Target, a thioredoxin family protein from Bacteroidales (possibly one domain of it): MYNTLTTVQTRAVVLVSSLEEFKSYLNTSLVAVCFTATWSGPCKMYKPIYHKVSEKYTASVCRFLEVDVDESPELAELFNVVKVPTTIIIKNGEVVAQALGILTEAALTELIESYKVK

Starting binder, a 118-residue nanobody (VHH): QVQLVQSGGGLVQAGGSLRLSCAASVRLSGIIYIGWYRQAPGKQRELVADIFSNGGTYYADSGKGRFTISRDNAKNTVYLQMNRLKPEDTAVYYCHAQLRGDSSGNAWGQGTQVTVSS

In silico complex, binder last:
């Protein structure tokens, strides 16, 4: 069996439930974070979009995190998240964008692309 | 290489207060987050508090409402004010910082003993 090809890393969206776990991702150059809640209809609609966009990027390019605001209210508080869904983009440990509500696949992709090269 | 120099520990009666200091050898703007862990004899090291570059703070349940983390950017120093101390707070306290950037490491202070007597 020939297997010398570079393995493409698919990025699974990681559900983060603790500050220690969250901190472990901050040394990545680009991180997307989706704040969500199970009771939210808009969040249910956004989840497949967010996951589909995550499949376009390897972990080395952009890590995709998901935070449930009821399970981890301390993380929502850390970033002053008051509505769900909210998408935050973190570059080199700094919040560079915060988007309220449902983003289309194109809008979320464009948002990530705008910070990937800066 | 970043150095974190700690001070401010000691022996205090239950109900008393102490302020821990952690001076960094670099500007705090170069640090994503900085804070304290503690380790009591025979126990695992646990997070106590963090302050992030955006000013957001986190407190573990064990110190929430009693401990306050703050920073002085001019002195490159972070403080942990510990009030209403209990014997359970007895531990070695370690300052910890995560540096900004992909090649950046993290740093630990030397440890400061805090002993709370009944």
């Amino acid at each position: 069996m020939y297997n010398t090809l570079t393995t493409v890393q698919t990025r699974a969206v990681v559900l983060v439930s603790s500050l220690e776990e969250f901190k472990s991702y901050l040394n990545t150059s680009l991180v997307a974070v989706c704040f969500t809640a199970t009771w939210s209809g808009p969040c249910k609609m956004y989840k497949p979009i967010y996951h589909k966009v995550s499949e376009k990027y390897t972990a080395s390019v952009c890590r995709f995190l998901e935070v449930d605001v009821d399970e981890s209210p301390e993380l929502a508080e850390l970033f002053n998240v008051v509505k769900v869904p909210t998408t935050i983009i973190i570059k080199n440990g700094e919040v560079v964008a915060q988007a309220l509500g449902i983003l289309t696949e194109a809008a979320l992709t464009e948002l990530i692309e705008s910070y990937k090269v800066k | 290489q970043v150095q974190l120099v700690q001070s401010g520990g000691g022996l205090v009666q239950a109900g008393g207060s102490l302020r821990l200091s952690c001076a960094a050898s670099v500007r705090l703007s170069g640090i994503i987050y900085i804070g304290w862990y503690r380790q009591a004899p025979g126990k695992q090291r646990e997070l106590v508090a963090d302050i992030f570059s955006n000013g957001g703070t986190y407190y573990a349940d064990s110190g929430k409402g009693r401990f306050t983390i703050s920073r002085d950017n001019a002195k490159n120093t972070v403080y942990l004010q510990m009030n209403r101390l209990k014997p359970e707070d007895t531990a070695v306290y370690y300052c910890h910082a995560q540096l900004r950037g992909d090649s950046s490491g993290n740093a630990w202070g030397q440890g400061t003993q805090v002993t709370v007597s009944s």

The site spanned target helix residues L19, E20, F22, K23, L26, E74, E77, L78 and F79, loop residues N27, N92 and G93, and strand residues E94 and V95. It offered a hydrophobic patch with charged side chains around it. Numbering is sequential along each chain rather than by an antibody scheme. All structures and outcomes here were computed, and none rests on a binding measurement.

In the starting model, the binder's CDR1 residues I32 and Y33 met target L26, with I32 also touching G93 and Y33 touching K23. Framework Y37 hydrogen-bonded to target E20 and K23. In CDR2, D50 formed a salt bridge with target K23, F52 lay against L19, K23, L26 and L78, and Y58 against L19 and E74. CDR3 residue R100 paired with target E94 and hydrogen-bonded to the N92 backbone. Each mutant was built on and compared with the best design so far, called the working design.

## Mutant 1: D102E/S104G

D102E/S104G left predicted affinity about the same, and the starting sequence remained the working design. In CDR3, position 102 only grazed target N27 as either acid, and position 104 had no persistent target contact as serine or glycine. Both apparently sat too far out to matter much.

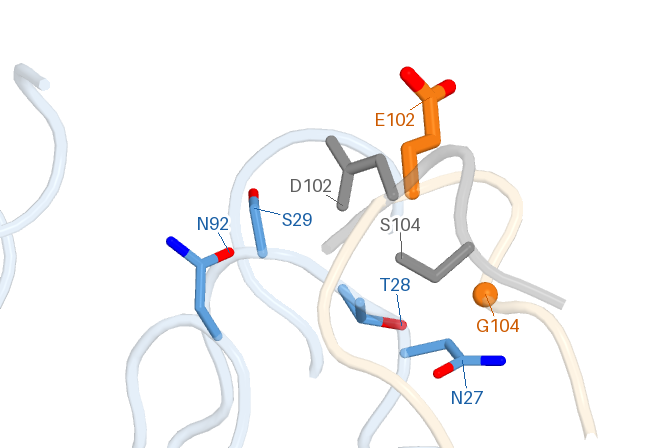
D102E/S104G near target N27, T28, S29 and N92, with old side chains in gray, new ones in orange and target residues in blue. Here and below, any dashes link polar atoms that lie close in one sampled model; the text goes by what most predictions agree on, which may be fewer bonds.

## Mutant 2: N54I/R100L

With N54I/R100L, predicted affinity fell sharply and the complex could not be modelled reliably. CDR2 residue N54 had only brushed target L78 and F79, whereas R100 had engaged E94 and the N92 backbone. Leucine can make neither of those polar interactions, which made R100L a plausible cause, but the substitutions were not tested apart.

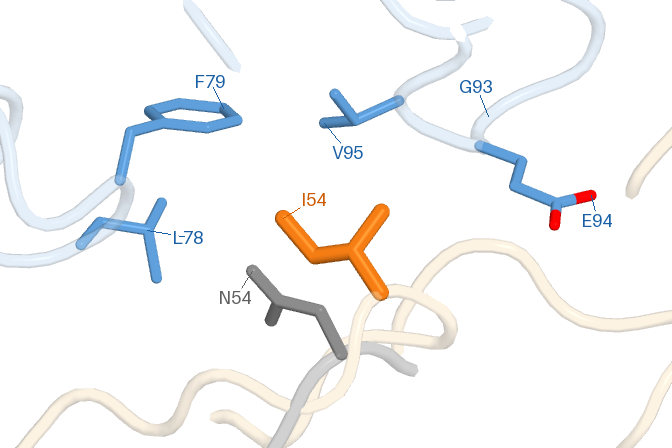
N54I beside target L78, F79 and V95.

## Mutant 3: Y33F

Y33F was computed to be favorable and became the working design. The CDR1 tyrosine had touched target K23 and L26, and phenylalanine kept both while reaching L19, F22 and L78. Removing the hydroxyl probably let the ring settle into the hydrophobic patch without burying a polar group.

Its neighbors adjusted. Binder F52 gave up target L19, K23 and L26 and picked up F79, binder L47 met L19, and binder S53 gained a hydrogen bond to the target G93 backbone.

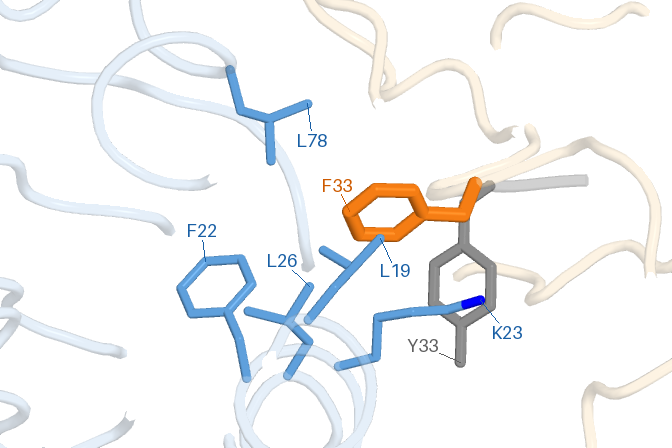
Y33F among target L19, F22, K23, L26 and L78.

## Mutant 4: I32L

I32L ranked lower and was not kept. Leucine touched the same target residues as isoleucine, L26 and G93, but binder F33 lost F22 and L26, and binder Y37 lost its packing against E20. A new hydrogen bond from binder N54 to the target L78 backbone evidently did not compensate. The different branching may have displaced the neighboring ring in this background.

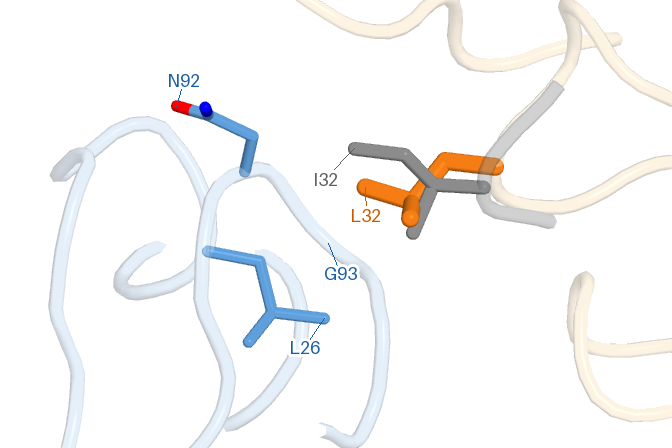
I32L next to target L26, N92 and G93.

## Mutant 5: I32L/D50E/S53Y

The combination I32L/D50E/S53Y was computed to be strongly unfavorable, and no dependable binding geometry emerged. It altered the residue facing target L26 and G93, the acid paired with K23, and the serine bonded to the G93 backbone. I32L had already lowered predicted affinity alone, but the shares of the two CDR2 substitutions could not be separated.

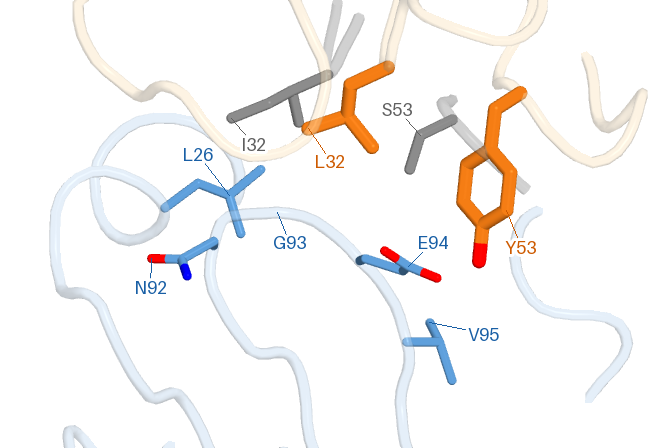
I32L and S53Y with target L26, G93, E94 and V95.

## Mutant 6: S53Y

Alone, S53Y made no clear difference to predicted affinity, so the working design stood. The serine's hydrogen bond to the target G93 backbone gave way to one with the V95 backbone, and the tyrosine rested against E94. Binder L47 also gained contact with target E20, and R100 regained its salt bridge with E94. The strand seemed to have room for a large side chain here, in a roughly even trade.

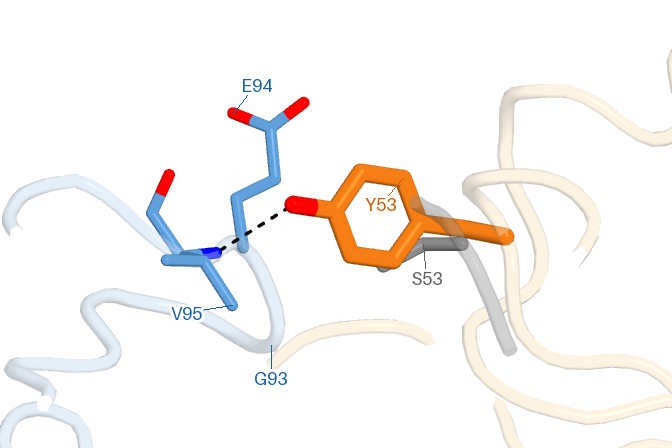
S53Y alongside target G93, E94 and V95.

## Mutant 7: D50V/F52L/Y58N

Predicted affinity dropped steeply for D50V/F52L/Y58N, whose placement on the target was uncertain. These CDR2 substitutions removed the acid paired with target K23, the ring against L78, F79 and V95, and the ring against L19 and E74. Losing charge pairing and hydrophobic coverage together probably left too little interface, though no single loss could be blamed.

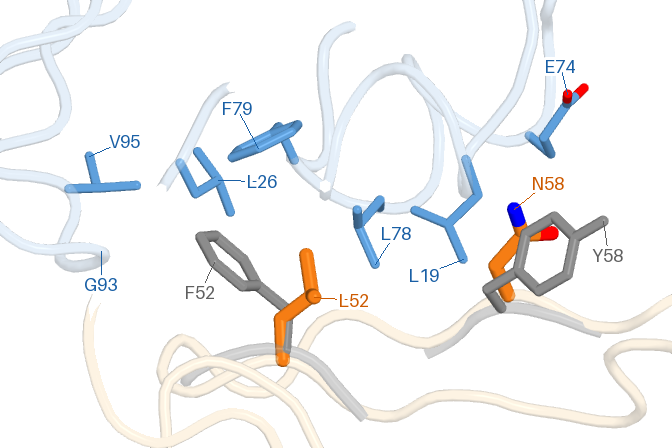
F52L and Y58N laid onto the earlier design's pose, near target L19, E74, L78, F79 and V95.

## Mutant 8: S53Y/S103P

S53Y/S103P ranked lower and was set aside. Y53 behaved as before, meeting target E94 and the V95 backbone, while proline pressed against N27, which CDR3 residue S103 had only skimmed. Binder F33 lost target L19, F22 and L78 as F52 returned to L19 and K23. Since S53Y alone was neutral, suspicion fell on the proline, which may have constrained the loop.

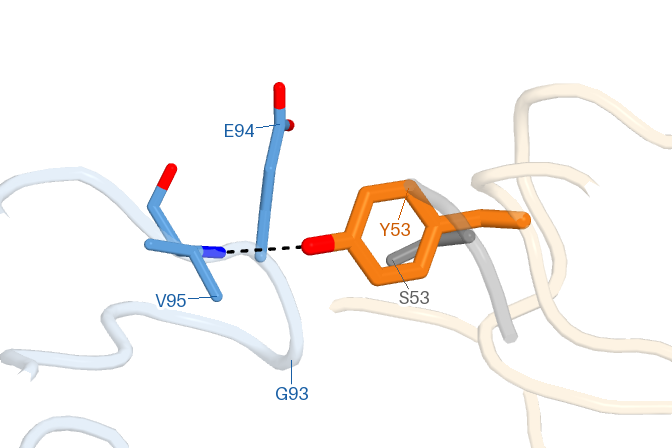
S53Y facing target G93, E94 and V95.

## Mutant 9: Y58V/S103N

Y58V/S103N was computed to be unfavorable. Valine kept the tyrosine's contacts with target L19 and E74 and added L78, while N103 lost the faint contact with N27. Binder F33 again withdrew from target L19, F22 and L78. A small branched side chain may cover the helices less well than a ring, even when it touches more residues, but the CDR3 substitution could also have contributed.

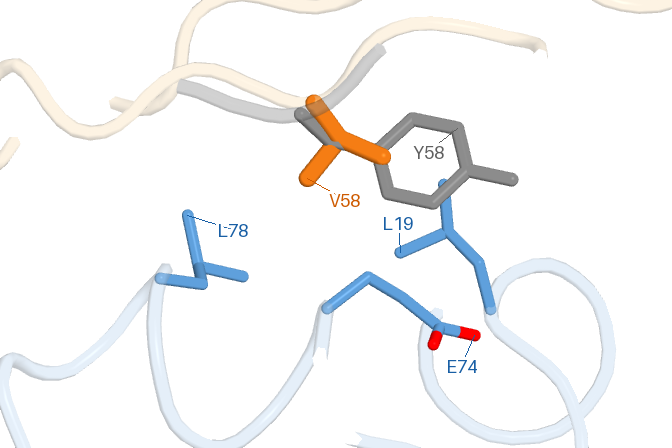
Y58V against target L19, E74 and L78.

## Mutant 10: D102T

Predicted affinity held level with D102T, which was not adopted. Threonine, like aspartate, made only glancing contact with target N27, and binder F52 gained a contact with G93. Together with mutant 1, this suggested that position 102 did not need a negative charge.

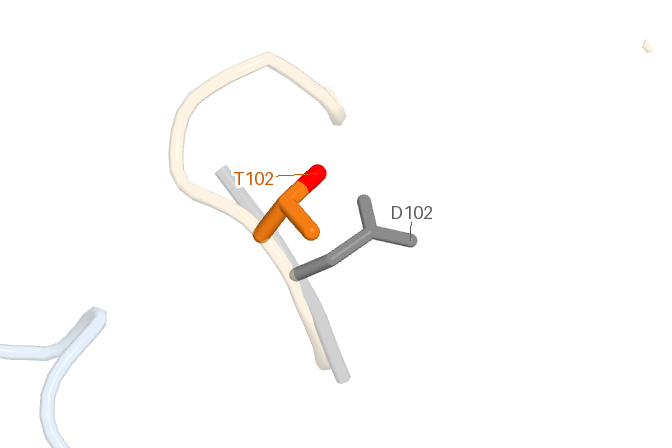
D102T, with no target residue close enough to be drawn.

## Mutant 11: T57R/Y58L/D102E

Predicted affinity fell with T57R/Y58L/D102E. CDR2 position 57 stayed at the fringe of target L78, and E102 made no lasting contact. L58 touched target L19, E74 and L78, as valine had, while binder F33 lost F22 and binder L47 lost L19. Position 102 had been tolerant, so the CDR2 substitutions were the likelier cause, consistent with a preference for the ring at 58.

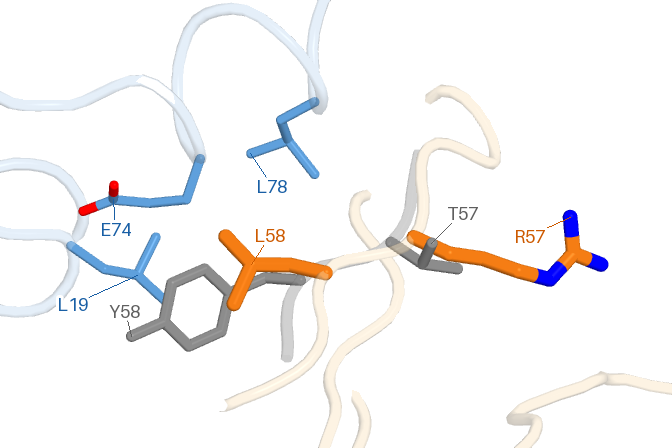
T57R and Y58L near target L19, E74 and L78.

## Mutant 12: I32L/N54F

I32L/N54F raised predicted affinity and became the working design, which now carried I32L/Y33F/N54F. Where asparagine had hardly reached target L78 and F79, phenylalanine lay against both and against V95. L32 kept target L26 and exchanged G93 for N27.

Because I32L alone had been unfavorable in the same background, the gain probably came from F54 covering this hydrophobic surface, perhaps in cooperation with L32. Binder F52 returned to target L19, K23 and L26, while F33 lost L19, F22 and L78. That same retreat had accompanied lower-ranked mutants, so it was not in itself a reliable sign of harm.

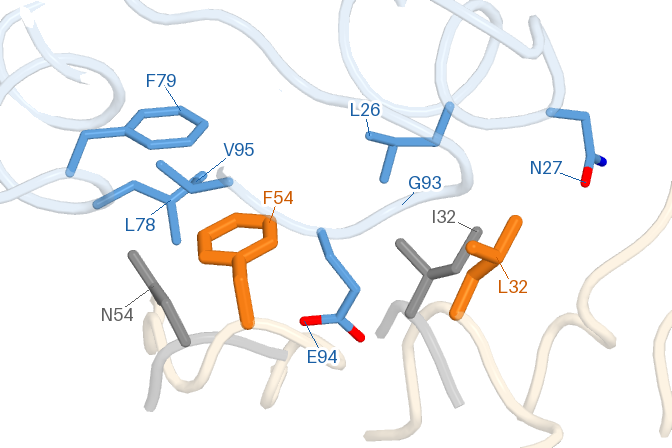
I32L and N54F with target L26, N27, L78, F79 and V95.

## Mutant 13: S53F/G56E

S53F/G56E ranked far lower. In the working design, S53 hydrogen-bonded to target E94 and the G93 backbone, whereas phenylalanine simply leaned on E94. E56 remained marginal, near target L78 and N80. Binder F52 lost target L19 and R100 lost its E94 salt bridge, although Y37 gained a hydrogen bond to K23 and the L99 backbone one to N27.

Tyrosine had been tolerated at 53, so ring size alone was an unlikely explanation. The missing hydroxyl may have mattered, or replacing glycine may have strained the CDR2 turn.

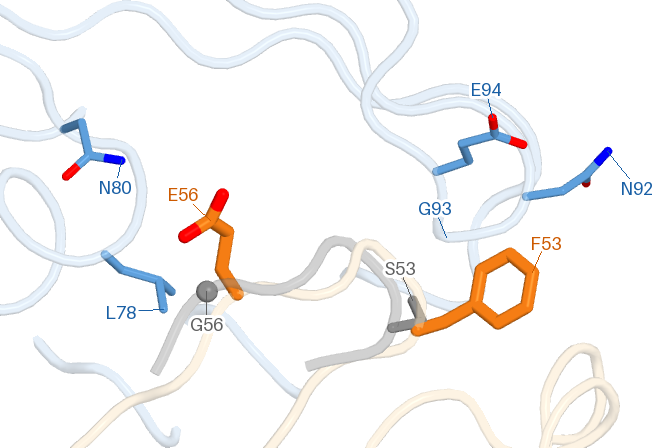
S53F and G56E near target L78, N80, G93 and E94.

## Mutant 14: F52A/Y58R

For F52A/Y58R, predicted affinity fell a long way and the model gave no trustworthy complex. Binder F52 had covered target L19, K23, L26 and L78, and Y58 had covered L19 and E74. Alanine presumably left a gap in the middle of the patch, which any pairing of arginine with E74 could not offset. As in mutant 7, both rings went at once, leaving their separate roles unresolved.

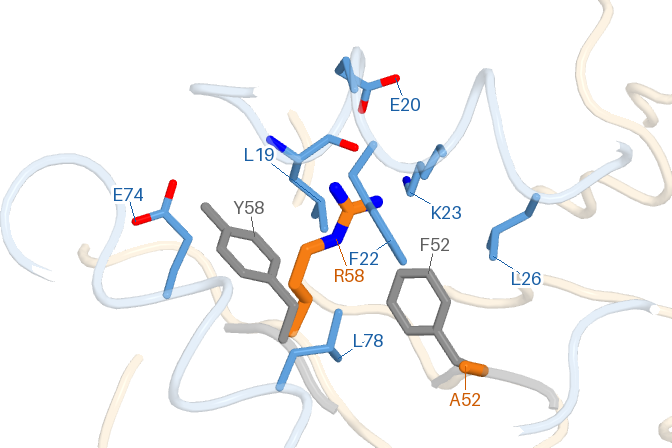
F52A and Y58R laid onto the earlier design's pose, near target L19, K23, L26, E74 and L78.

## Mutant 15: L32F

The single substitution L32F was computed to be highly unfavorable. Phenylalanine kept target L26 and N27 and added G93, but binder F52 lost L26 and binder S53 lost its hydrogen bond to E94. A bulky, rigid ring at this CDR1 position probably pushed CDR2 out of its fit.

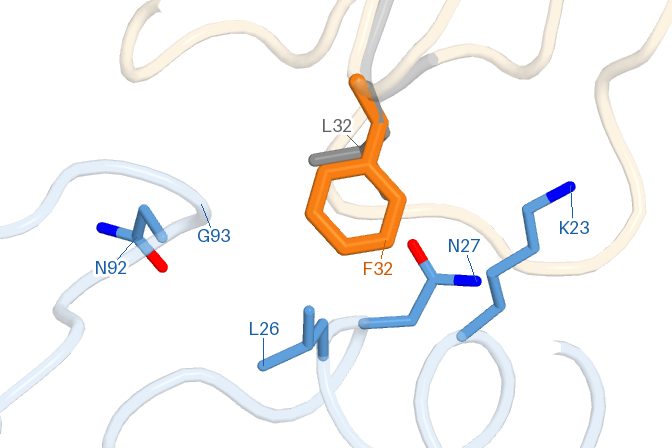
L32F beside target L26, N27, N92 and G93.

## Mutant 16: L32M/D50E/S53Y

Predicted affinity rose with L32M/D50E/S53Y, and all three substitutions entered the working design. M32 touched target L26, N27 and G93, perhaps flexible enough to do so without the crowding inferred for phenylalanine. E50 preserved the salt bridge with target K23 and added packing against it. Y53 traded the serine's hydrogen bonds for contact with G93 and E94. The binder's L99 backbone gained a hydrogen bond to target N27, while R100 lost its salt bridge with E94.

No substitution could be credited individually. D50E and S53Y had also appeared in the much lower-ranked mutant 5, with leucine at 32 and asparagine at 54, so their value appeared to depend on their neighbors.

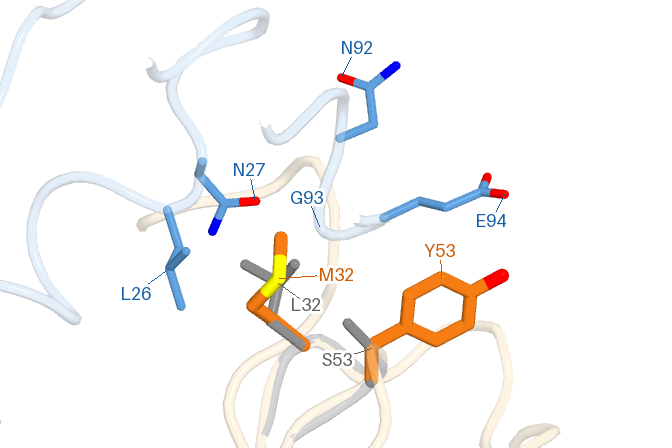
L32M and S53Y with target L26, N27, G93 and E94.

## Mutant 17: M32S

M32S ranked lower and was not retained. Serine kept only a slight contact with target L26 and none with N27 or G93, and the hydrogen bond from the binder's L99 backbone to N27 disappeared. The short polar side chain was probably unable to fill the space methionine had occupied.

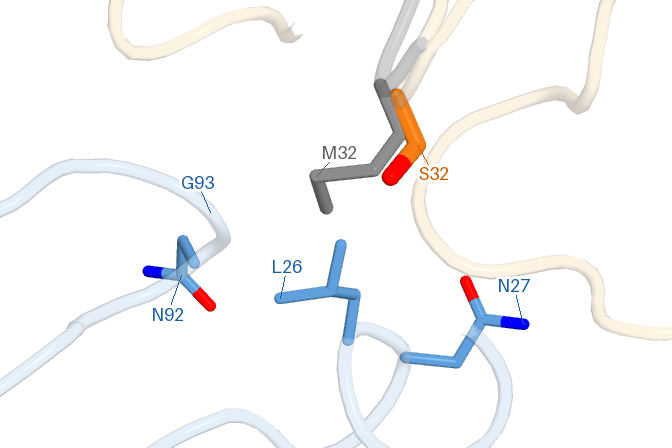
M32S near target L26, N27, N92 and G93.

## The final design and what the target favors

The best design overall was mutant 16, carrying I32M/Y33F/D50E/S53Y/N54F relative to the start. Its predicted affinity was far higher than the starting design's, and its interface was modelled with confidence.

Final sequence: QVQLVQSGGGLVQAGGSLRLSCAASVRLSGIMFIGWYRQAPGKQRELVAEIFYFGGTYYADSGKGRFTISRDNAKNTVYLQMNRLKPEDTAVYYCHAQLRGDSSGNAWGQGTQVTVSS

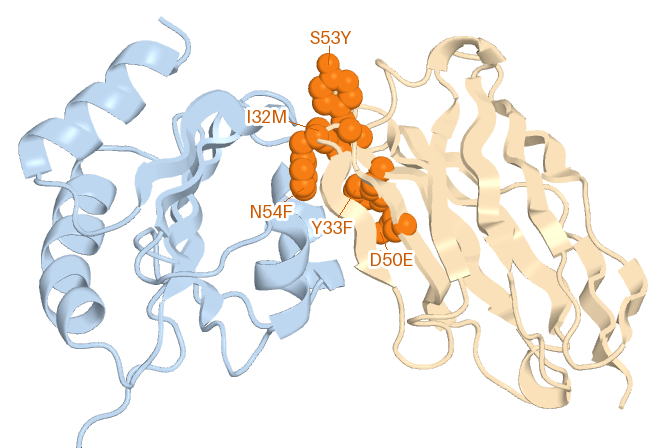
The whole final complex, with the target in pale blue, the binder in pale orange and side chains that differ from the start as orange spheres.

The predictions favored aromatic coverage of the target's hydrophobic patch. Binder F33 met K23 and L26, F52 spanned L19, K23, L26 and L78, F54 covered L78, F79 and V95, and Y58 lay over L19 and E74. Phenylalanine outranked tyrosine at 33 in a direct comparison, while the support for the other rings came from combined substitutions. Position 32, facing target L26, N27 and G93, appeared to need a medium-sized hydrophobic side chain, with methionine in the best design.

Polar contacts framed this core. The predictions favored keeping an acid at binder position 50 opposite target K23, along with Y37 hydrogen-bonded to E20 and K23. In the final model, binder R100 bonded to the target N92 backbone, the L99 and G101 backbones bonded to N27, and framework K64 paired with E77. Position 53 accepted serine or tyrosine beside target G93 and E94, and the substitutions tried at 102 and 104 made little difference.

The predictions argued against phenylalanine or serine at 32 and against stripping the rings from 52 and 58. They also gave reason for caution with R100L, S103P and S53F/G56E, though each was seen only in combination. Extra contacts at a substituted position did not ensure higher predicted affinity, so the fit of the neighboring residues deserved as much attention as the new side chain.